The target is the pyrimidine-specific ribonucleoside hydrolase RihA from Enterobacterales.

Target sequence: MALPIILDCDPGHDDAIAIVLALASPELDVKAITSSAGNQTPEKTLRNVLRMLTLLQRQDIPVTGGARKPLMRELIIADNVHGESGLDGPALPEPDFAPQNCTAVELMAKTLRESPQPVTIVATGPQTNVALLLNSHPELHDKIARIVMMGGAMVLGNWQPAAEFNIYVDPEAAEIVFQSGIPVVMAGLDVTHRAQIHGLDIERFRQVGNPVATIVAELLDFFMEYHKDAKWGFTGAPLHDPAPSPGC

Starting minibinder sequence: SKEAEDFREDIKQALEAAEVARQIVRERMEAAGGDEEAKEELLVFIIFRIFKIVRRVAIARWRRSQQ

Here is the predicted structure of the unmutated complex.
Amino acid sequence: MALPIILDCDPGHDDAIAIVLALASPELDVKAITSSAGNQTPEKTLRNVLRMLTLLQRQDIPVTGGARKPLMRELIIADNVHGESGLDGPALPEPDFAPQNCTAVELMAKTLRESPQPVTIVATGPQTNVALLLNSHPELHDKIARIVMMGGAMVLGNWQPAAEFNIYVDPEAAEIVFQSGIPVVMAGLDVTHRAQIHGLDIERFRQVGNPVATIVAELLDFFMEYHKDAKWGFTGAPLHDPAPSPGC
Amino acid sequence: SKEAEDFREDIKQALEAAEVARQIVRERMEAAGGDEEAKEELLVFIIFRIFKIVRRVAIARWRRSQQ
């Protein structure tokens, strides 16, 4: 049976690819997509979800927009104009369907209630919608298998400022998620061991020969080495550490 | 347009990497004695990590084009 997920995202370019990957993966069953404000304004992120689902011919997936701003803070938009201008325009069709007439919390709650098994929430943007769900629906916490948060840094550095933007945008929401008692998947270090990933598995990524697969292999090499060190002295998971300063 | 071609190439590279991830996870799901929950977490983690890597590649490509 495919793993049921809710995808809470803030498309620009990278979250648009996240939608493609999730829908192309038969091991995942995307039950709903909610949009958040972070990479772009709430209107733009919702429109980008609808445009992507129109392109992919998956208008069957319920979609709605979420909170218009962080819990306590003003909205800060990740402006990627220098690197991504034009990508969202001529390549994507206009939306050909309407979002659900409900809030993101209402859609997520409905999806959790109706699921015969706990649902994985994948939150690729700020945690605002997830935090609102957790606070407003404590009765549904047992219906959440785990929260996959993309706020953690990639260990190799170049991404740390971009990866941590989502936590920085709404740190109060991130705190609610971290303190919820629901499993949070961010670093994934122990999961490579528990899933029995081996060096030959990593070599298969290198054999693809494209830049993305090569970087995946390098990431997995690091996680395997980091896991060896954790057996000897590492006591803190990266997802429990304070976010590094973006000032480098 | 060039941006549209770059986006399609980013998708292709992401899908090729994701296919390997799915094959590895499927093989481990079929193996006896594995932690099934950990394998599900790994699948989701790798799939959604791949898209962030694509952004890094796209930024590097953009920076080269601005020389």

Every structure and binding outcome here is a computer prediction, with designs judged by a model's score for the interface rather than by experiment.

## Variant 1: Position 48

Binder phenylalanine 48, on helix 2, changes to glutamate. In the starting design, our first reference, its ring nestles among the target's Ile5, Leu7, Ala18, Ala22, Val122 and Met150.

The variant is inferior by the score, and the model cannot place it reliably. Putting a charge in this greasy pocket is probably costly.

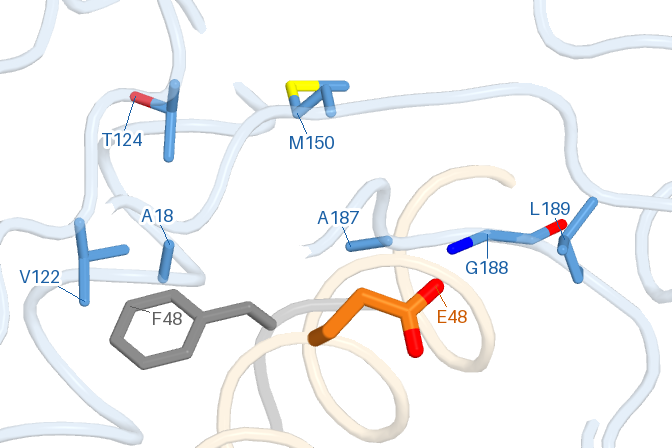
Phenylalanine 48 to glutamate near target Ala18, Val122 and Met150, with the old side chain gray, the new one orange and target residues blue. Only one of the repeated predictions is pictured each time, with dashes for its possible hydrogen bonds; the discussion ignores those that don't recur across predictions.

## Variant 2: Positions 48 and 52

Phenylalanine 48 to glutamate now comes with lysine 52 to leucine, a turn further along the binder's helix. Phe48 fills the pocket just described, while Lys52 touches target Met150 and forms a salt bridge with Asp14.

The pair brings a predicted gain and becomes the reference. The binder shifts, setting Glu48 against target Val185 and Ala187, and Leu52 against Leu219. Since Glu48 alone loses ground, Leu52 makes the difference, perhaps by favoring a hydrophobic fit that accommodates the glutamate elsewhere.

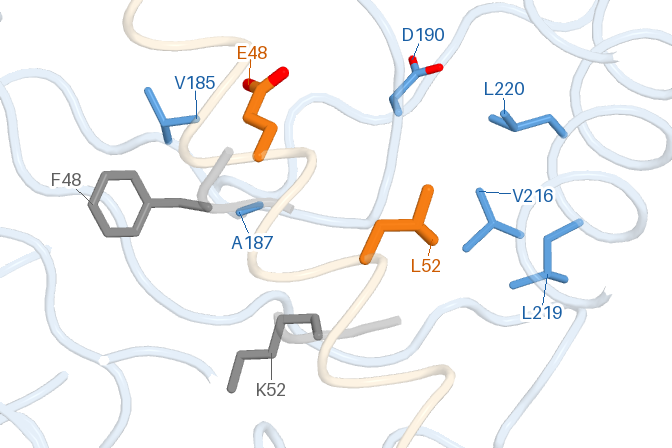
Phenylalanine 48 to glutamate and lysine 52 to leucine near target Val185, Ala187 and Leu219, with the old binder overlaid on the new pose.

## Variant 3: Position 46

On helix 2, isoleucine 46 changes to leucine. The isoleucine rests against target Glu27 and Leu28.

This variant is superior by the score and is carried forward as the reference. Leu46 keeps only the Glu27 contact, while binder Val44 gains target Val185 and binder Ile50 loses Ala18. The contacts offer no clear explanation, though leucine's greater preference for helices may help.

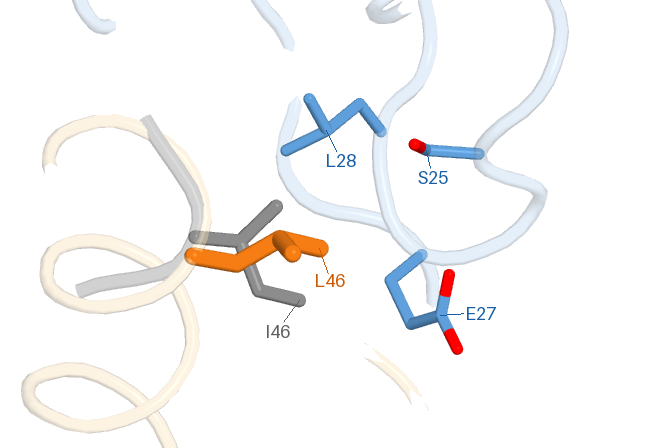
Isoleucine 46 to leucine beside target Ser25, Glu27 and Leu28.

## Variant 4: Position 26

Arginine 26 to glutamate alters a helix 1 residue that makes a salt bridge with target Glu27.

The result is a large predicted loss. Binder Glu26 puts one negative charge beside another, and repulsion is the likely cause.

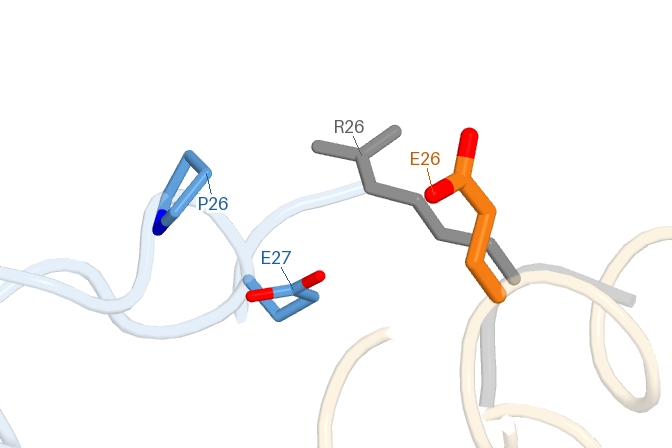
Arginine 26 to glutamate beside target Pro26 and Glu27.

## Variant 5: Position 17

Alanine 17, on helix 1, changes to serine. Its methyl group lies against target Ala213.

The score is essentially unchanged, so the reference stays. Ser17 finds no lasting partner, and binder Gln13 loses target Asn210 and Pro211. A new contact between binder Val57 and target Ile17 may compensate.

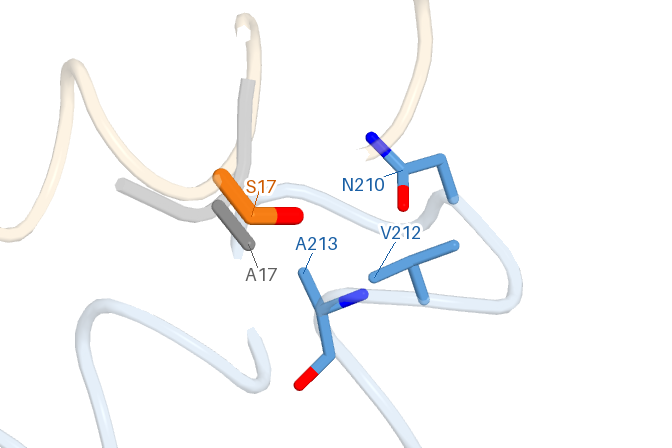
Alanine 17 to serine near target Asn210, Val212 and Ala213.

## Variant 6: Position 22

The mutation is arginine 22 to glutamine, on helix 1. The arginine lies along target Ser25, Pro26 and Glu27, pairing with the glutamate's charge.

By the score, the variant is inferior. Gln22 hydrogen-bonds to target Ser25 and the Ala24 backbone, but these neutral bonds apparently cannot replace the salt bridge and the longer side chain's packing.

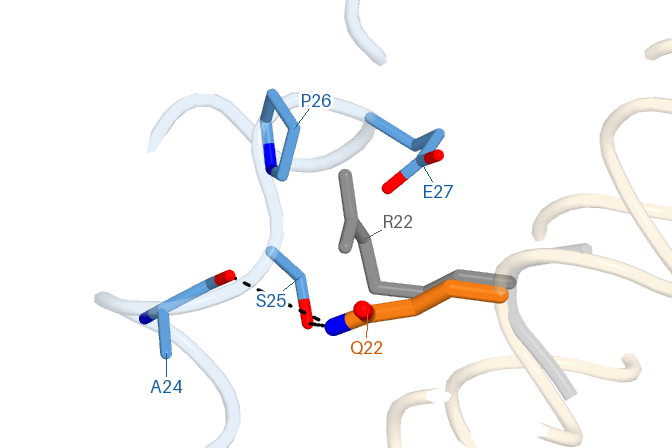
Arginine 22 to glutamine beside target Ala24, Ser25, Pro26 and Glu27.

## Variant 7: Position 40

Glutamate 40, early in helix 2, changes to valine. The glutamate leans on target Arg146 and forms a salt bridge with it.

A large predicted loss follows, with no dependable binding arrangement. Valine cannot pair with arginine and is less at home in a helix, and either could matter.

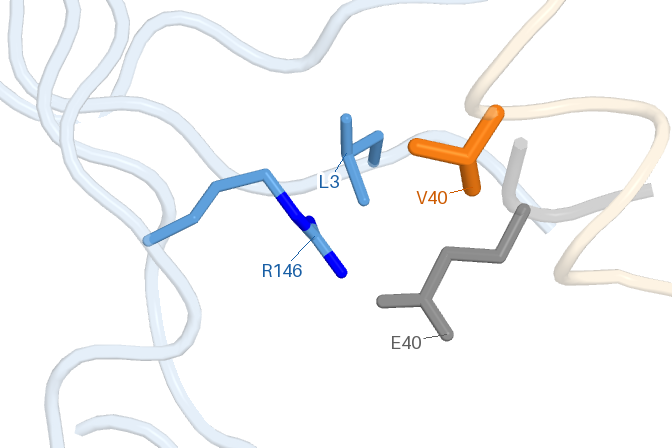
Glutamate 40 to valine near target Leu3 and Arg146, with the variant overlaid on the reference pose.

## Variant 8: Position 55

Arginine 55 to methionine replaces a helix 2 side chain that touches target Met150.

This is a predicted loss, even though Met55 keeps that contact and adds target Trp159. The contacts do not explain the result.

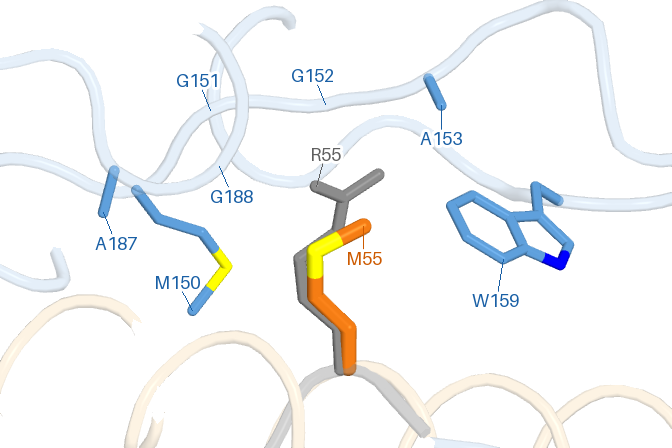
Arginine 55 to methionine near target Met150 and Trp159.

## Variant 9: Position 54

Valine 54, on helix 2, changes to lysine. The valine fits against target Asp14, Ile17 and Ala18.

The variant is inferior by the score. Lys54 forms salt bridges with target Asp14 and Asp15 and touches Ile17, Ala18 and Thr124. Stripping water from its charge may cost more than those bridges return.

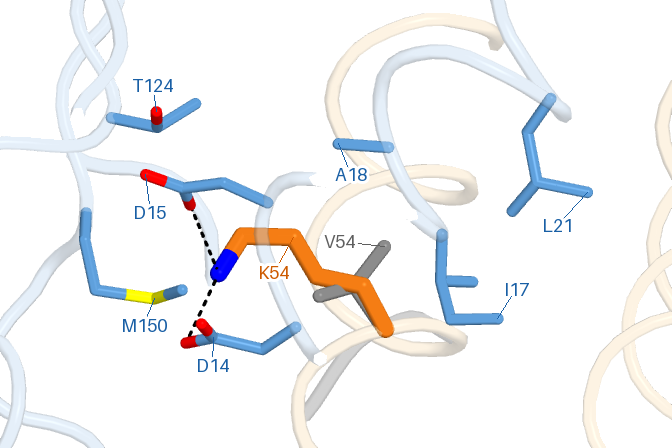
Valine 54 to lysine among target Asp14, Asp15, Ile17, Ala18 and Thr124.

## Variant 10: Positions 10 and 14

Helix 1 takes two mutations, aspartate 10 to leucine and alanine 14 to methionine. Asp10 hydrogen-bonds to target His13, and Ala14 touches target Leu21.

Together they give a large predicted loss. Leu10 gives up the hydrogen bond and only grazes target Ile17 and Val212, while Met14 reaches Ile17 and Leu21. The missing bond or the added bulk could be responsible, but the effects cannot be separated.

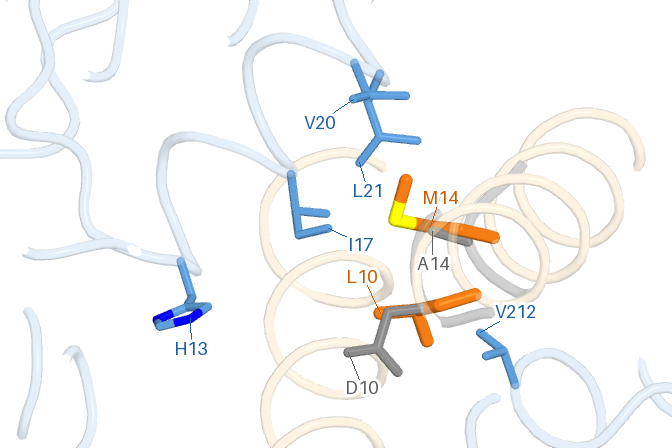
Aspartate 10 to leucine and alanine 14 to methionine near target His13, Ile17, Leu21 and Val212.

## Variant 11: Positions 15 and 54

Leucine 15 to alanine on helix 1 accompanies valine 54 to arginine on helix 2. Leu15 contacts target Val20 and Leu21, and Val54 contacts target Asp14, Ile17 and Ala18.

The variant is far inferior by the score, and its placement is uncertain. Arginine may share lysine's difficulty at position 54, while alanine offers less hydrophobic surface than leucine. Neither can be blamed alone.

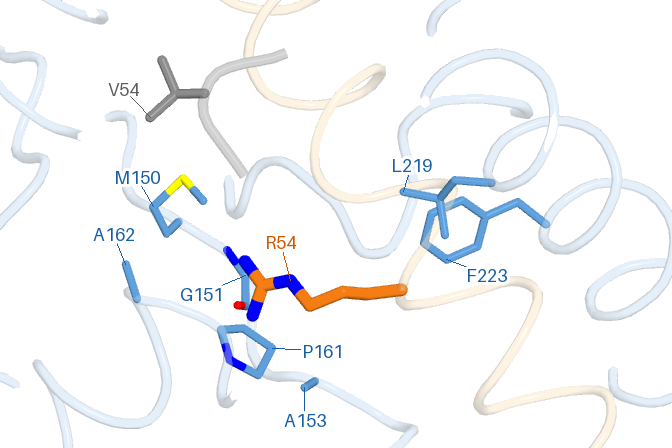
Valine 54 to arginine near target Met150, Leu219 and Phe223, with the variant overlaid on the reference pose.

## Variant 12: Position 26

Binder arginine 26, a salt-bridge partner of target Glu27, changes to glutamine.

The prediction is about level, and the reference is kept. Gln26 hydrogen-bonds to the same glutamate. Read alongside variant 4, this suggests that avoiding repulsion matters more here than supplying a positive charge.

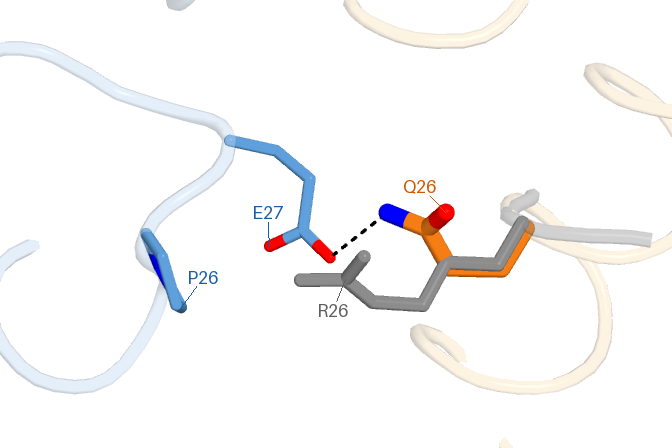
Arginine 26 to glutamine beside target Pro26 and Glu27.

## Variant 13: Position 46

Leucine 46 to asparagine changes a helix 2 residue lying against target Glu27.

The predicted loss is large, and the model settles on no trustworthy complex. Asparagine is more polar than either leucine or isoleucine and a poorer helix former, so both packing and helix stability may suffer.

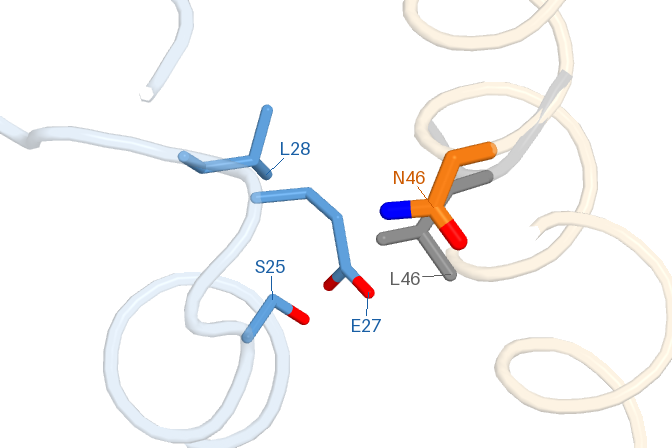
Leucine 46 to asparagine near target Ser25, Glu27 and Leu28.

## Variant 14: Positions 7 and 58

Phenylalanine 7 to aspartate is paired with alanine 58 to isoleucine. On helix 1, Phe7 sits among target His13, Ala16, Ile17, Met52 and Leu87. On helix 2, Ala58 just brushes target Asp14.

By the score, the pair is far inferior. Asp7 retains only His13, while Ile58 makes firmer contact with Asp14. Emptying the ring's pocket seems the likelier cause, though neither mutation is tested alone.

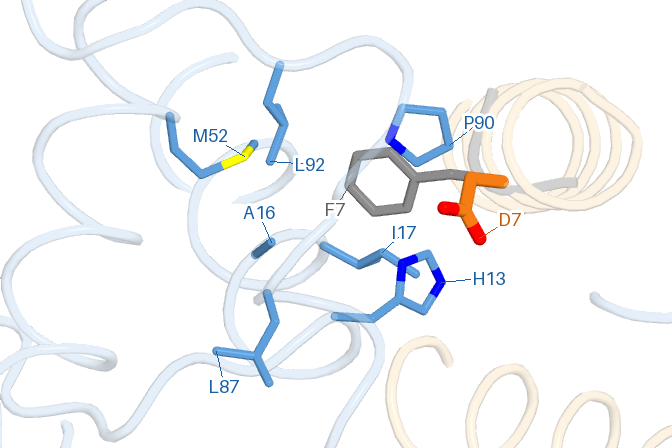
Phenylalanine 7 to aspartate among target His13, Ala16, Ile17, Met52 and Leu87.

## Variant 15: Positions 26 and 28

On helix 1, arginine 26 to glutamate comes with arginine 28 to glutamine. Arg26 pairs with target Glu27, while Arg28 pairs with target Asp201 and hydrogen-bonds to the backbone of Ala195 and Gln196.

The outcome is a large predicted loss, without a reliable pose. Glu26 is already damaging alone, probably through repulsion, so this says little about Gln28.

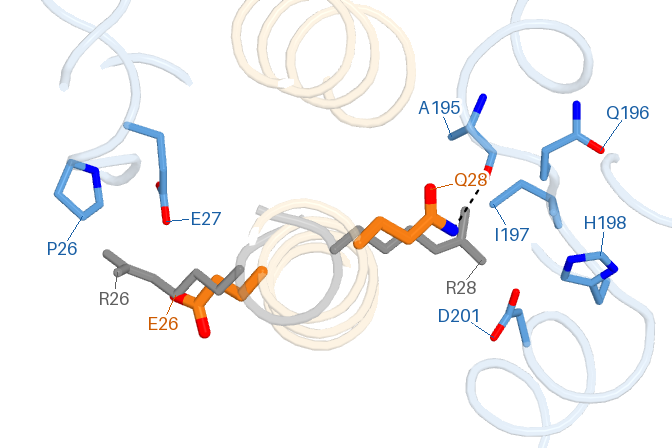
Arginine 26 to glutamate and arginine 28 to glutamine near target Glu27, Ala195, Gln196 and Asp201.

## Variant 16: Positions 15 and 17

The mutations are leucine 15 to glycine and alanine 17 to leucine, both on helix 1. Leu15 touches target Val20 and Leu21, and Ala17 touches target Ala213.

This variant is far inferior by the score and cannot be positioned with any certainty. Glycine removes a hydrophobic side chain and may loosen the helix, while leucine may crowd a site that tolerates serine. Either or both could be responsible.

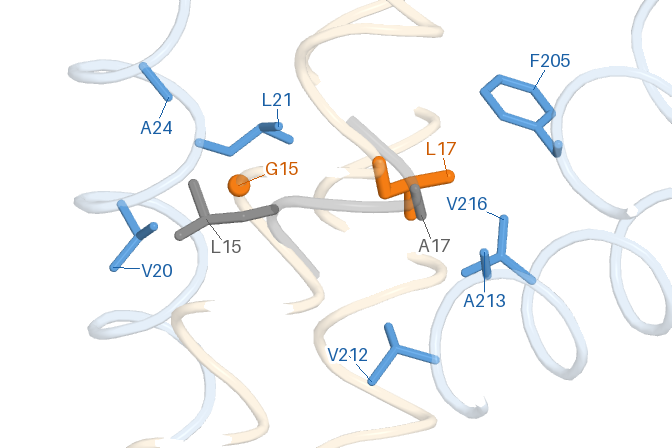
Leucine 15 to glycine and alanine 17 to leucine near target Val20, Leu21 and Ala213.

## Variant 17: Position 51

Phenylalanine 51 to tyrosine adds a hydroxyl to a helix 2 ring surrounded by target Val122, Thr124, Met149, Met150 and Ala187.

The variant is probably inferior by the score. Tyr51 keeps only Met150 and Ala187, which suggests that the hydroxyl fits poorly in this largely nonpolar pocket.

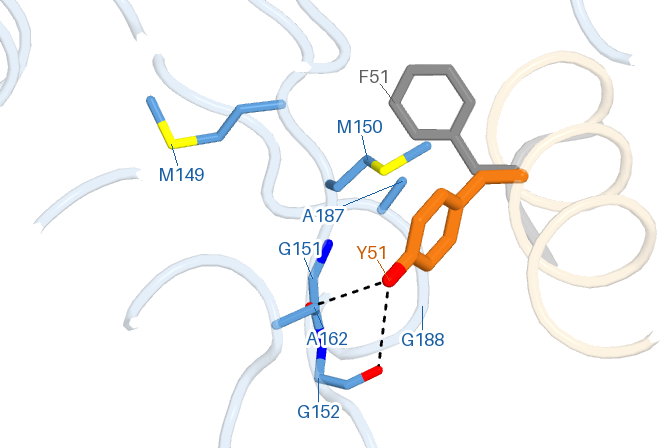
Phenylalanine 51 to tyrosine near target Met149, Met150 and Ala187.

## Variant 18: Position 56

Arginine 56, on helix 2, changes to alanine. The arginine stretches across target Ile215, Val216 and Leu219.

The result is a large predicted gain, making this the new reference. Ala56 tucks against target Val212, Ile215 and Val216. Binder Ile53, Ala21 and Ile24 also gain contacts with target Val216, Phe205 and Arg204, respectively. Removing a bulky, unpaired charge from a hydrophobic patch probably lets the helices seat more snugly.

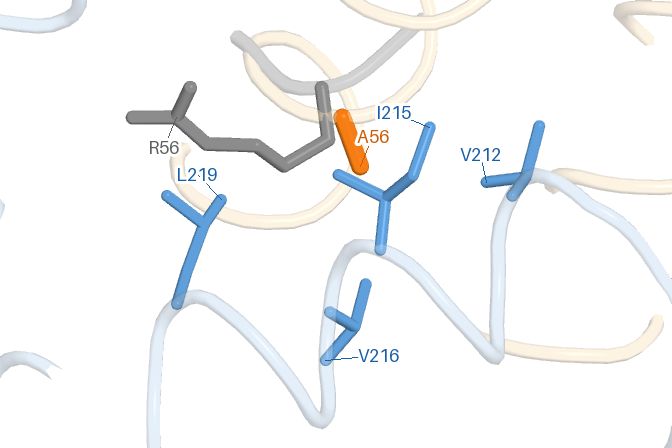
Arginine 56 to alanine beside target Val212, Ile215, Val216 and Leu219.

## What the predictions favor

Variant 18 is the best design overall, far superior to the start by the score and with a confidently modelled interface. It carries isoleucine 46 to leucine, phenylalanine 48 to glutamate, lysine 52 to leucine and arginine 56 to alanine.

Final sequence: SKEAEDFREDIKQALEAAEVARQIVRERMEAAGGDEEAKEELLVFLIERIFLIVRAVAIARWRRSQQ

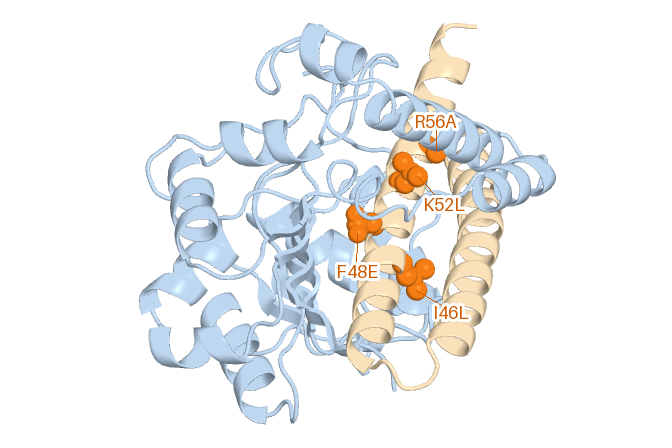
The final complex, with the target pale blue, the binder pale orange and side chains that differ from the start as orange spheres.

The predictions favor a mostly hydrophobic face on binder helix 2. That means leucine at 52 and a small alanine at 56 against the target helix around Val216, valine at 54 beside target Ile17, and probably phenylalanine at 51 by target Met150. Leucine is the best residue tried at 46, and arginine outranks methionine at 55. Glu48 is accommodated alongside Leu52, with no evidence that it helps in itself.

On helix 1, the modelled contacts favor an aromatic ring at 7, leucine at 15 and small residues at 14 and 17, although the losses there all come from paired mutations. Around this core, the predictions prefer complementary charges: binder Glu40 for target Arg146, and binder Arg22 for target Glu27. Position 26 accepts arginine or glutamine.

The changes to avoid, by these predictions, are a negative charge at 26, asparagine at 46, and long positive side chains at 52, 54 or 56, even where they can form a salt bridge.